# Side-chain replacements in a minibinder against an XRE-family transcriptional regulator

The target was a transcriptional regulator with an XRE-family HTH domain, from Actinomycetes.

Target sequence: MDPDACARLRAARVAAKLSLREVSRRVGISASMLSQIENGRAQPSVATLYALVSTLSLSLDELLSGTPSRGNRPVNPVVTADDRATLVMDTGVTWERLTPGPDPMVDALLVTYPPGSSSSSGGGSMSHAGREYGFLLSGRLTVHLGFDTFVIEAGSSVSFDSAIPHAYVNEGTEPARGLWHVVGRSVSPSLDAQSAPAFPGWISSESDDRPERSG

Starting minibinder, 94 residues: MSEELRRKVYYLTIRIEGGDVIVEARRGEEAKLYEELEELLRKLAEKLRKIAEKSVEAARETALAYGAYFQELLKVKVTVLEGPNELAIFFEPQ

Co-folded model of the target and the binder:
């Protein structure tokens, strides 16, 4: 990730008065890994990035460009390939912003999954607010959605409630590229579900050694 | 409390014993049969075992995501309890 995005993540955590330990536990990564992400020494997965922005009350657009566009109105509605703000994540997954400025209501992205890449390190699933709509321009992409698995190819679309646990994996030999929109990300599904953060504890392996906090 | 819930409801645990990660889905002895929940928990446990081979943290995050999802899908109350080497998720029909 670029240094400005890393600094914005750290600034948001500090402003929320949350320690590395608290955020890393909520997100499901080690405190060491979160520190490396904040310092630009490691790249997050897509799943980790979504969990981070949700935990810190950021929008993806704010992370990409820093501040919401003035007056919620972009100066130039056209974004060319040379002008797209870009995040690079683990395994080489990239997000390129398609809107000319921040918009907390929609994340509109050109997403690239290189061969062998995935949205989650360790094979896990992600869940986040909003409804997402994907259209694959090239390659093929495996979509894990709940307990179902789909392979989509160029020209295919997919749409679903982003609260359903999901993951993307490129099991092919070519890059998978597509247009992804997540609408309503600022509307939290936690209004309807019991929150796991009420129990911020954690099961540790020998390497992690961080048990749950209070129950 | 964990003992009472383990007896009365369906639950899923991720436990670390001697360096091994053990994932179990169980029906409490007094829990009423809930076939859809039982099947979904069996599938989740299988998924979590594969994830845990690579990352216990990813398995935990995934378990919590599915817990929240099942709460909405099945209209069950979800309670999460964590100890030093165990995550337990309890599913109470409403």
């Amino acid at each position: 990730m670029d240094p400005d995005a890393c600094a914005r993540l750290r600034a948001a955590r500090v402003a929320a008065k949350l320690s590395l330990r608290e955020v890393s536990r909520r997100v499901g990564i080690s405190a060491s890994m979160l520190s490396q992400i904040e310092n630009g020494r490691a790249q997050p997965s897509v799943a980790t990035l979504y969990a981070l922005v949700s935990t810190l009350s950021l929008s993806l657009d704010e992370l990409l460009s820093g501040t919401p566009s003035r007056g919620n109105r972009p100066v130039n509605p056209v974004v060319t390939a040379d002008d797209r703000a870009t995040l690079v994540m683990d395994t080489g997954v990239t997000w390129e912003r398609l809107t000319p400025g921040p918009d907390p209501m929609v994340d509109a992205l050109l997403v690239t999954y290189p061969p062998g890449s995935s949205s989650s390190s360790g094979g896990g699933s992600m869940s986040h607010a909003g409804r997402e709509y994907g259209f694959l321009l090239s390659g093929r992409l495996t979509v894990h959605l709940g307990f179902d698995t789909f392979v989509i190819e160029a020209g295919s679309s997919v749409s679903f409630d982003s609260a359903i646990p999901h993951a993307y994996v490129n099991e092919g030999t070519e890059p998978a590229r597509g247009l992804w929109h997540v609408v309503g990300r600022s509307v939290s599904p936690s209004l309807d579900a019991q929150s796991a953060p009420a129990f911020p504890g954690w099961i540790s392996s020998e390497s992690d050694d961080r048990p749950e906090r209070s129950g | 409390m964990s003992e009472e819930l383990r007896r009365k409801v369906y639950y899923l645990t991720i436990r670390i014993e001697g360096g091994d990660v053990i994932v179990e889905a169980r029906r409490g002895e007094e829990a009423k049969l809930y076939e859809e929940l039982e099947e979904l928990l069996r599938k989740l446990a299988e998924k979590l075992r594969k994830i845990a081979e690579k990352s216990v943290e990813a398995a935990r995050e995934t378990a919590l995501a599915y817990g929240a999802y099942f709460q909405e899908l099945l209209k069950v109350k979800v309670t999460v309890l964590e100890g030093p080497n165990e995550l337990a998720i309890f599913f109470e029909p409403q």

All structures and binding effects described here were predicted by computation, and none was measured.

## Q71→R

Per the model, Q71→R probably did not alter affinity, and the starting design was retained. In binder helix 3, Q71 had rested against target A193, whereas arginine hydrogen-bonded to the backbone of target P189. The binder also shifted to meet target L191 and W202, without net benefit.

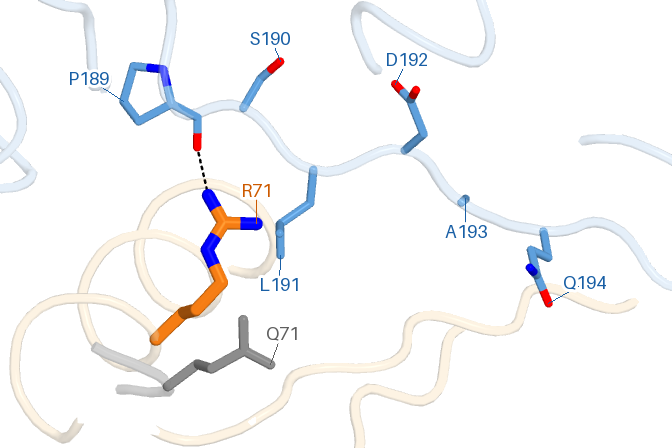
Q71→R near target P189, L191 and A193, with the old side chain in gray, the new one in orange and target residues in blue. Each close-up shows one of several predicted models, with close polar atoms joined by dashes; a bond that most other predictions lack is treated as absent in the text.

## F70→N

Under the F70→N variant, interaction with the target was predicted to be disfavoured. F70, in binder helix 3, had packed against target F147, while asparagine found no stable partner. Losing this aromatic pairing probably outweighed the contacts gained elsewhere with target A163 and W202.

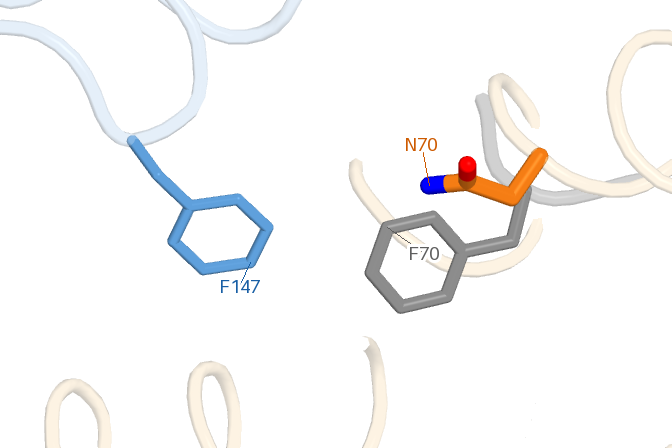
F70→N beside target F147.

## K43→F

Predicted binding after K43→F was tentatively reduced. Both side chains at this position in binder helix 2 lay against target F147, and in the altered pose binder Y69 also reached target G146 and F147. These contacts did not explain the decline.

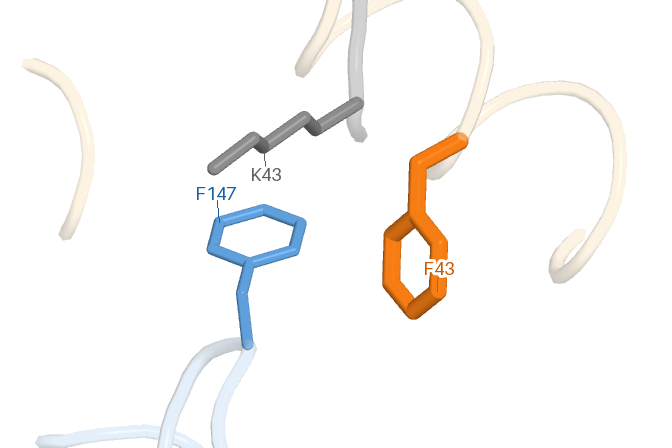
K43→F beside target F147.

## P84→G

In the calculations, P84→G appeared to be neutral, and it was not kept. This binder loop residue only grazed target W202 and I203, as either proline or glycine. Neither glycine's greater flexibility nor a new contact between binder V78 and target L191 brought an evident advantage.

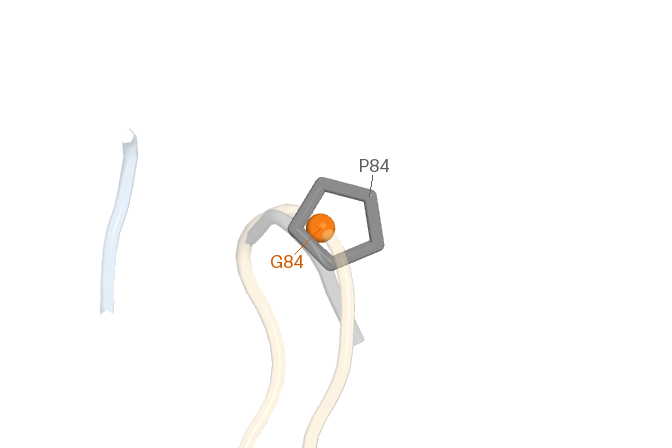
P84→G, with the old binder superimposed on the new pose.

## Y66→H

According to the model, Y66→H probably lowered affinity. Y66, in binder helix 3, had hydrogen-bonded to the backbone of target G146 and nestled against target G146, F147 and P165. Histidine retained the last two contacts but lost G146, suggesting that the shorter side chain could not match tyrosine's reach.

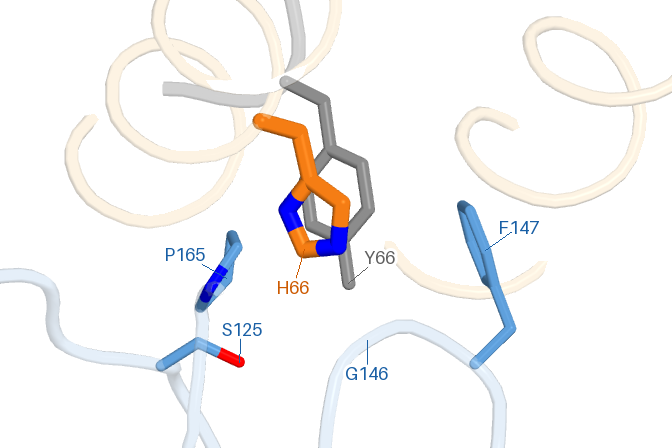
Y66→H among target S125, G146, F147 and P165.

## K47→W

With K47→W, interaction with the target was expected to be strongly disfavoured. K47, in binder helix 2, had only brushed target S125, yet the variant could not be placed reliably on the target. A rigid indole may have been too bulky for a space that accommodated flexible lysine.

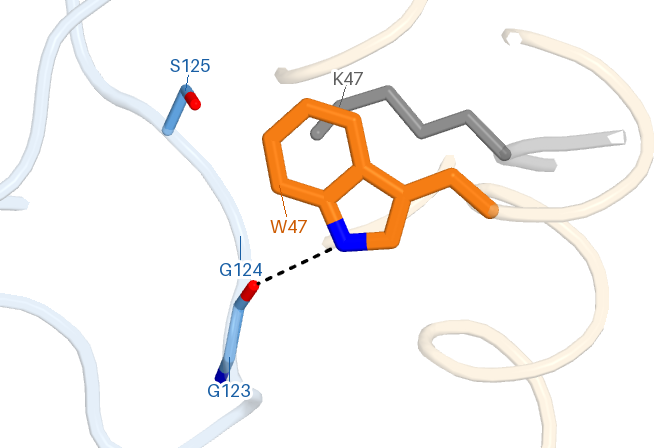
K47→W near target G123, G124 and S125.

## L64→W

Modelled binding after L64→W was tentatively unchanged, and the replacement was not adopted. L64, in binder helix 3, had lacked a consistent target contact. Tryptophan settled against target L191 and A193, and other binder residues picked up target L191 and Q194. Extra packing along this stretch therefore seemed to count for little.

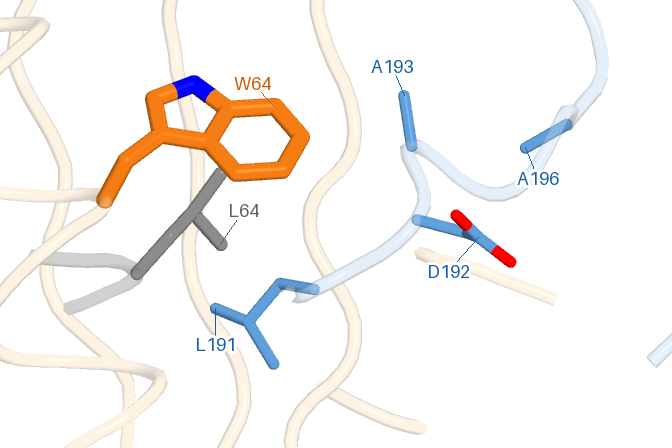
L64→W near target L191, D192, A193 and A196.

## I14→M

As computed, I14→M appeared to leave binding as it was, so isoleucine stayed. The longer, more flexible methionine reached from binder strand 1 to target W202, where isoleucine had made no lasting contact. Once again, touching the target's C-terminal region brought no clear return.

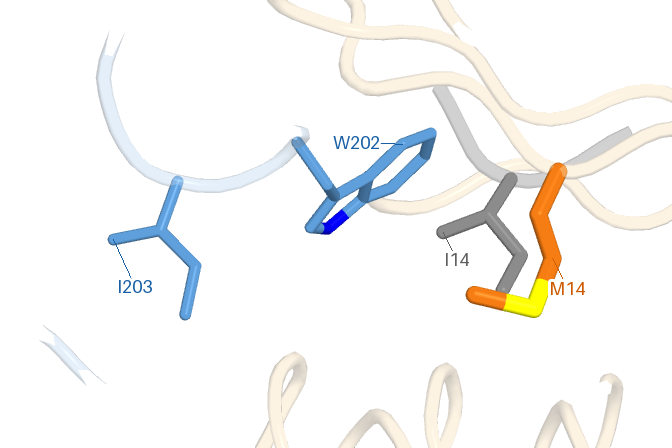
I14→M near target W202 and I203.

## E72→N

Per the model, E72→N probably had no effect on affinity, and it was set aside. E72, in binder helix 3, had skimmed target A193, and asparagine held no regular contact. The negative charge and the marginal contact both seemed dispensable.

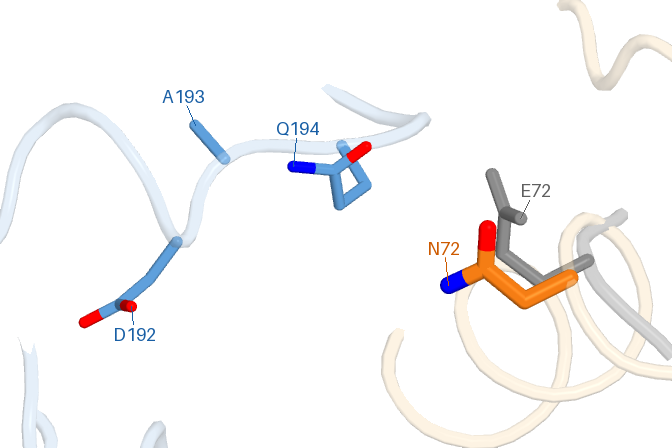
E72→N near target D192, A193 and Q194.

## Q71→L

Under the Q71→L variant, the computed interaction was disfavoured. Leucine gave up the contact between binder helix 3 and target A193 and formed no substitute. Since arginine had been tolerated, this position may suit a polar side chain better than a hydrophobic one.

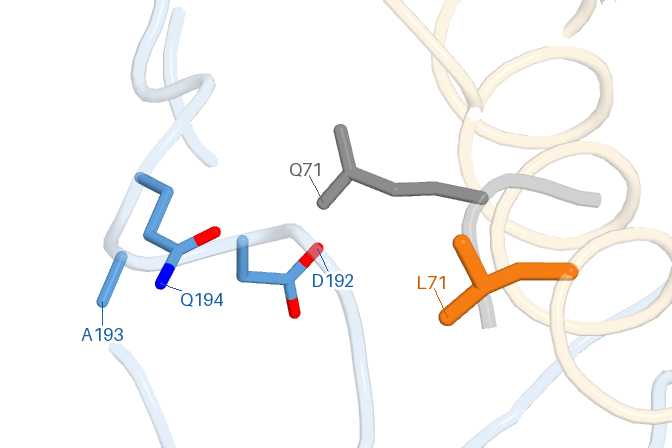
Q71→L near target D192, A193 and Q194.

## E61→Q

Predicted binding after E61→Q was tentatively improved, making this variant the best design so far. E61, in binder helix 3, had made only glancing contacts with target V27, A47, A51 and S125. Glutamine hydrogen-bonded to target T48 and the backbone of target V27, and packed against target G28. Binder I51 also gained target G122 as the pose adjusted.

The two side chains are similar in size, but an amide can donate a hydrogen bond to a backbone carbonyl, which a charged carboxylate cannot. That difference plausibly underlay the gain.

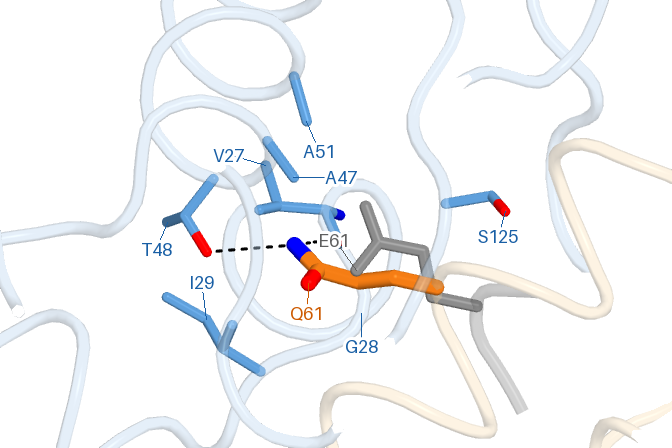
E61→Q among target V27, G28, A47, T48 and S125.

## R60→Y

In the calculations, R60→Y appeared to boost binding, and it joined Q61 in the best design so far. R60, in binder helix 3, had hydrogen-bonded to the backbone of target R25 and leaned on target G28. Tyrosine scarcely reached G28, and binder I51 lost target G122. The contacts, which only diminished, did not account for the improvement.

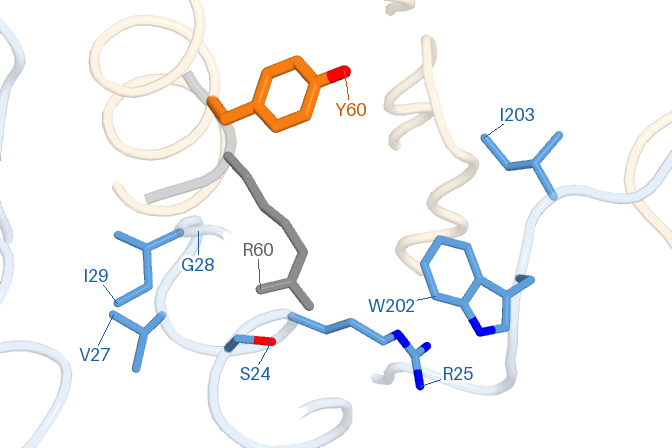
R60→Y near target R25, V27, G28 and W202.

## E57→S + L64→G + A65→G + Y69→D

According to the model, E57→S + L64→G + A65→G + Y69→D probably lowered affinity greatly, and the set was discarded. In binder helix 3, E57 had contacted target I29, L64 target F199, A65 target M126, and Y69 target A163, I164 and P165. No dependable bound arrangement emerged for the variant. Adjacent glycines may have destabilised the helix, and aspartate would poorly replace an aromatic ring on a nonpolar patch, but the individual effects could not be separated.

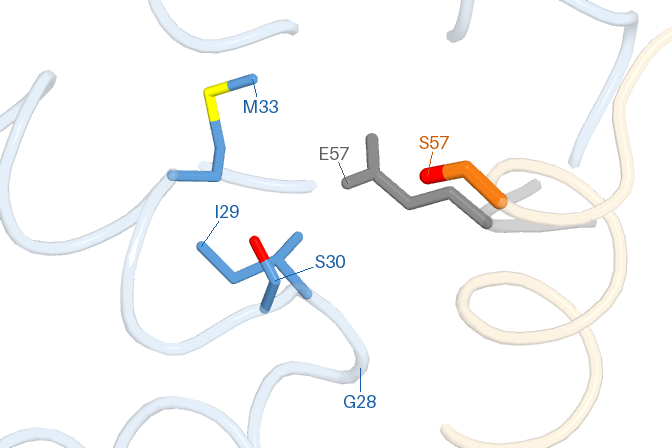
E57→S near target G28, I29, S30 and M33, with the variant superimposed on the earlier design's pose.

## E53→K + A58→G + F70→W + Q71→R

With E53→K + A58→G + F70→W + Q71→R, interaction was predicted to be favoured, and all four entered the best design so far. Position 53, in binder helix 2, had no stable target partner before or after. In helix 3, A58 had packed against target G122, whereas glycine lightly touched target S121 and G124. W70 preserved the aromatic contact with target F147. R71 lost the hydrogen bonds that Q71 had by then formed to the backbone of target A196 and S195.

As the binder moved, its loop residue S55 gained packing and a hydrogen bond with target S121, while its I51 left target G123. The smaller residue at 58 may have let that loop approach, and the larger ring at 70 may have covered F147 better, but no single replacement could be credited.

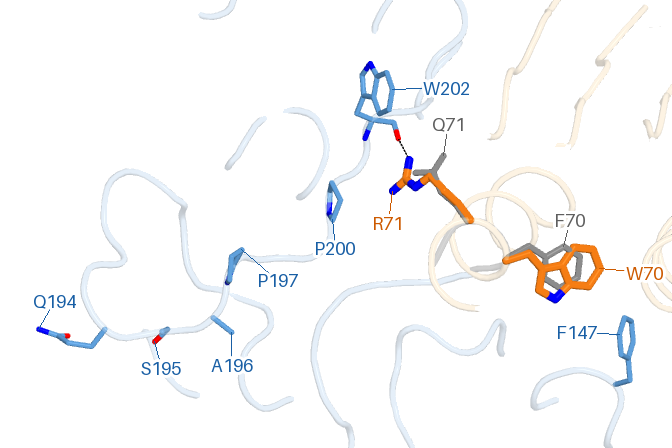
Q71→R and F70→W with target F147, S195, A196 and W202.

## L81→H

Computed binding after L81→H was tentatively unchanged, and leucine was retained. This residue in binder strand 3 had touched target F199 in the starting design, but had no persistent contact in the best design so far. Histidine made none either, consistent with a position outside the interface.

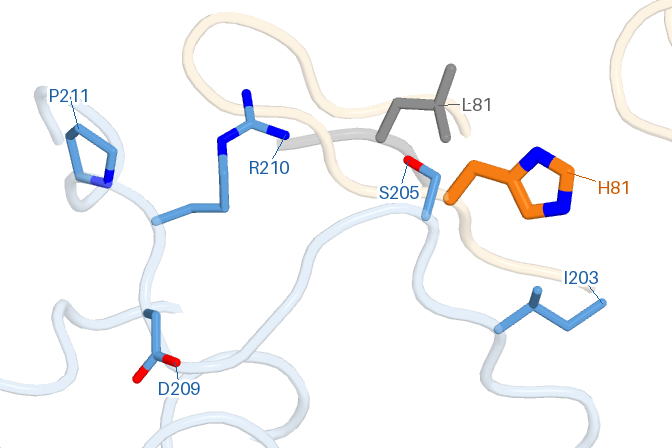
L81→H with target I203, S205, D209, R210 and P211.

## K47→R + Q61→H + Y69→V + R71→W

As modelled, K47→R + Q61→H + Y69→V + R71→W appeared to compromise binding severely, and none was carried forward. K47, in binder helix 2, had lain against target F147. In helix 3, Q61 had engaged target V27, G28 and T48, Y69 had covered target A163, I164 and P165, and R71 had lacked a steady partner. The variant's position on the target could not be established. Disrupting the glutamine's hydrogen bonds and removing the tyrosine ring were plausible causes, though neither was tested alone.

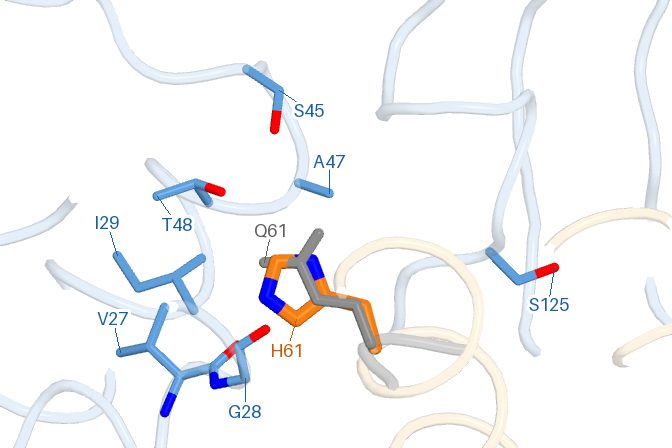
Q61→H near target V27, G28 and T48, with the variant superimposed on the earlier design's pose.

## Final design: E53→K + A58→G + R60→Y + E61→Q + F70→W + Q71→R

The best design overall carried these six replacements. It was predicted to bind far better than the starting design, and its interface was modelled with confidence.

Final sequence: MSEELRRKVYYLTIRIEGGDVIVEARRGEEAKLYEELEELLRKLAEKLRKIAKKSVEGAYQTALAYGAYWRELLKVKVTVLEGPNELAIFFEPQ

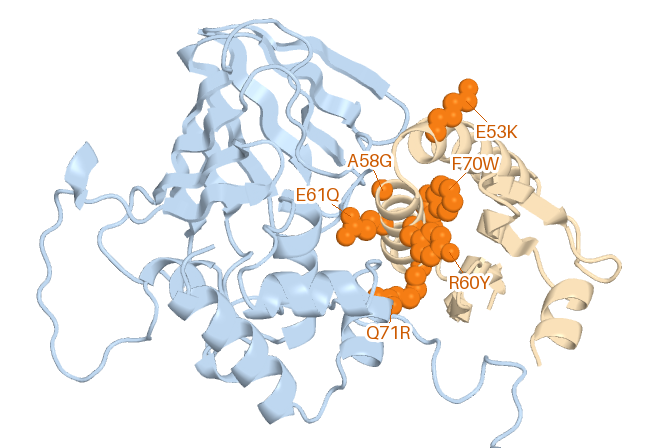
The final complex, with the target in pale blue, the binder in pale orange and side chains differing from the start as orange spheres.

## What the predictions favoured

The predictions favoured an interface carried by binder helix 3 with support from helix 2. Aromatic side chains suited the target loops around F147 and P165: tyrosine at binder position 66, which also hydrogen-bonded to the backbone of target G146, and phenylalanine or tryptophan at 70. Binder Y69 covered target A163 to P165, although it was replaced only in combinations. Binder K43 and K47 completed the packing around target F147.

Elsewhere, the preferred contacts were largely polar. The best supported was a neutral amide at binder position 61, bridging target V27 and T48. Binder S55 and T62, both small hydroxyl-bearing residues, hydrogen-bonded to target S121 and S125 respectively, but were never varied. Tyrosine was preferred to arginine at binder position 60 for reasons the contacts left unclear.

On the binder, the predictions argued against smaller polar residues at 66 or 70, bulky aromatics at 43 or 47, leucine at 71, and combinations that removed Y69 along with other helix 3 contacts. Added packing against the target's C-terminal stretch, around L191 to W202, offered no predicted gain.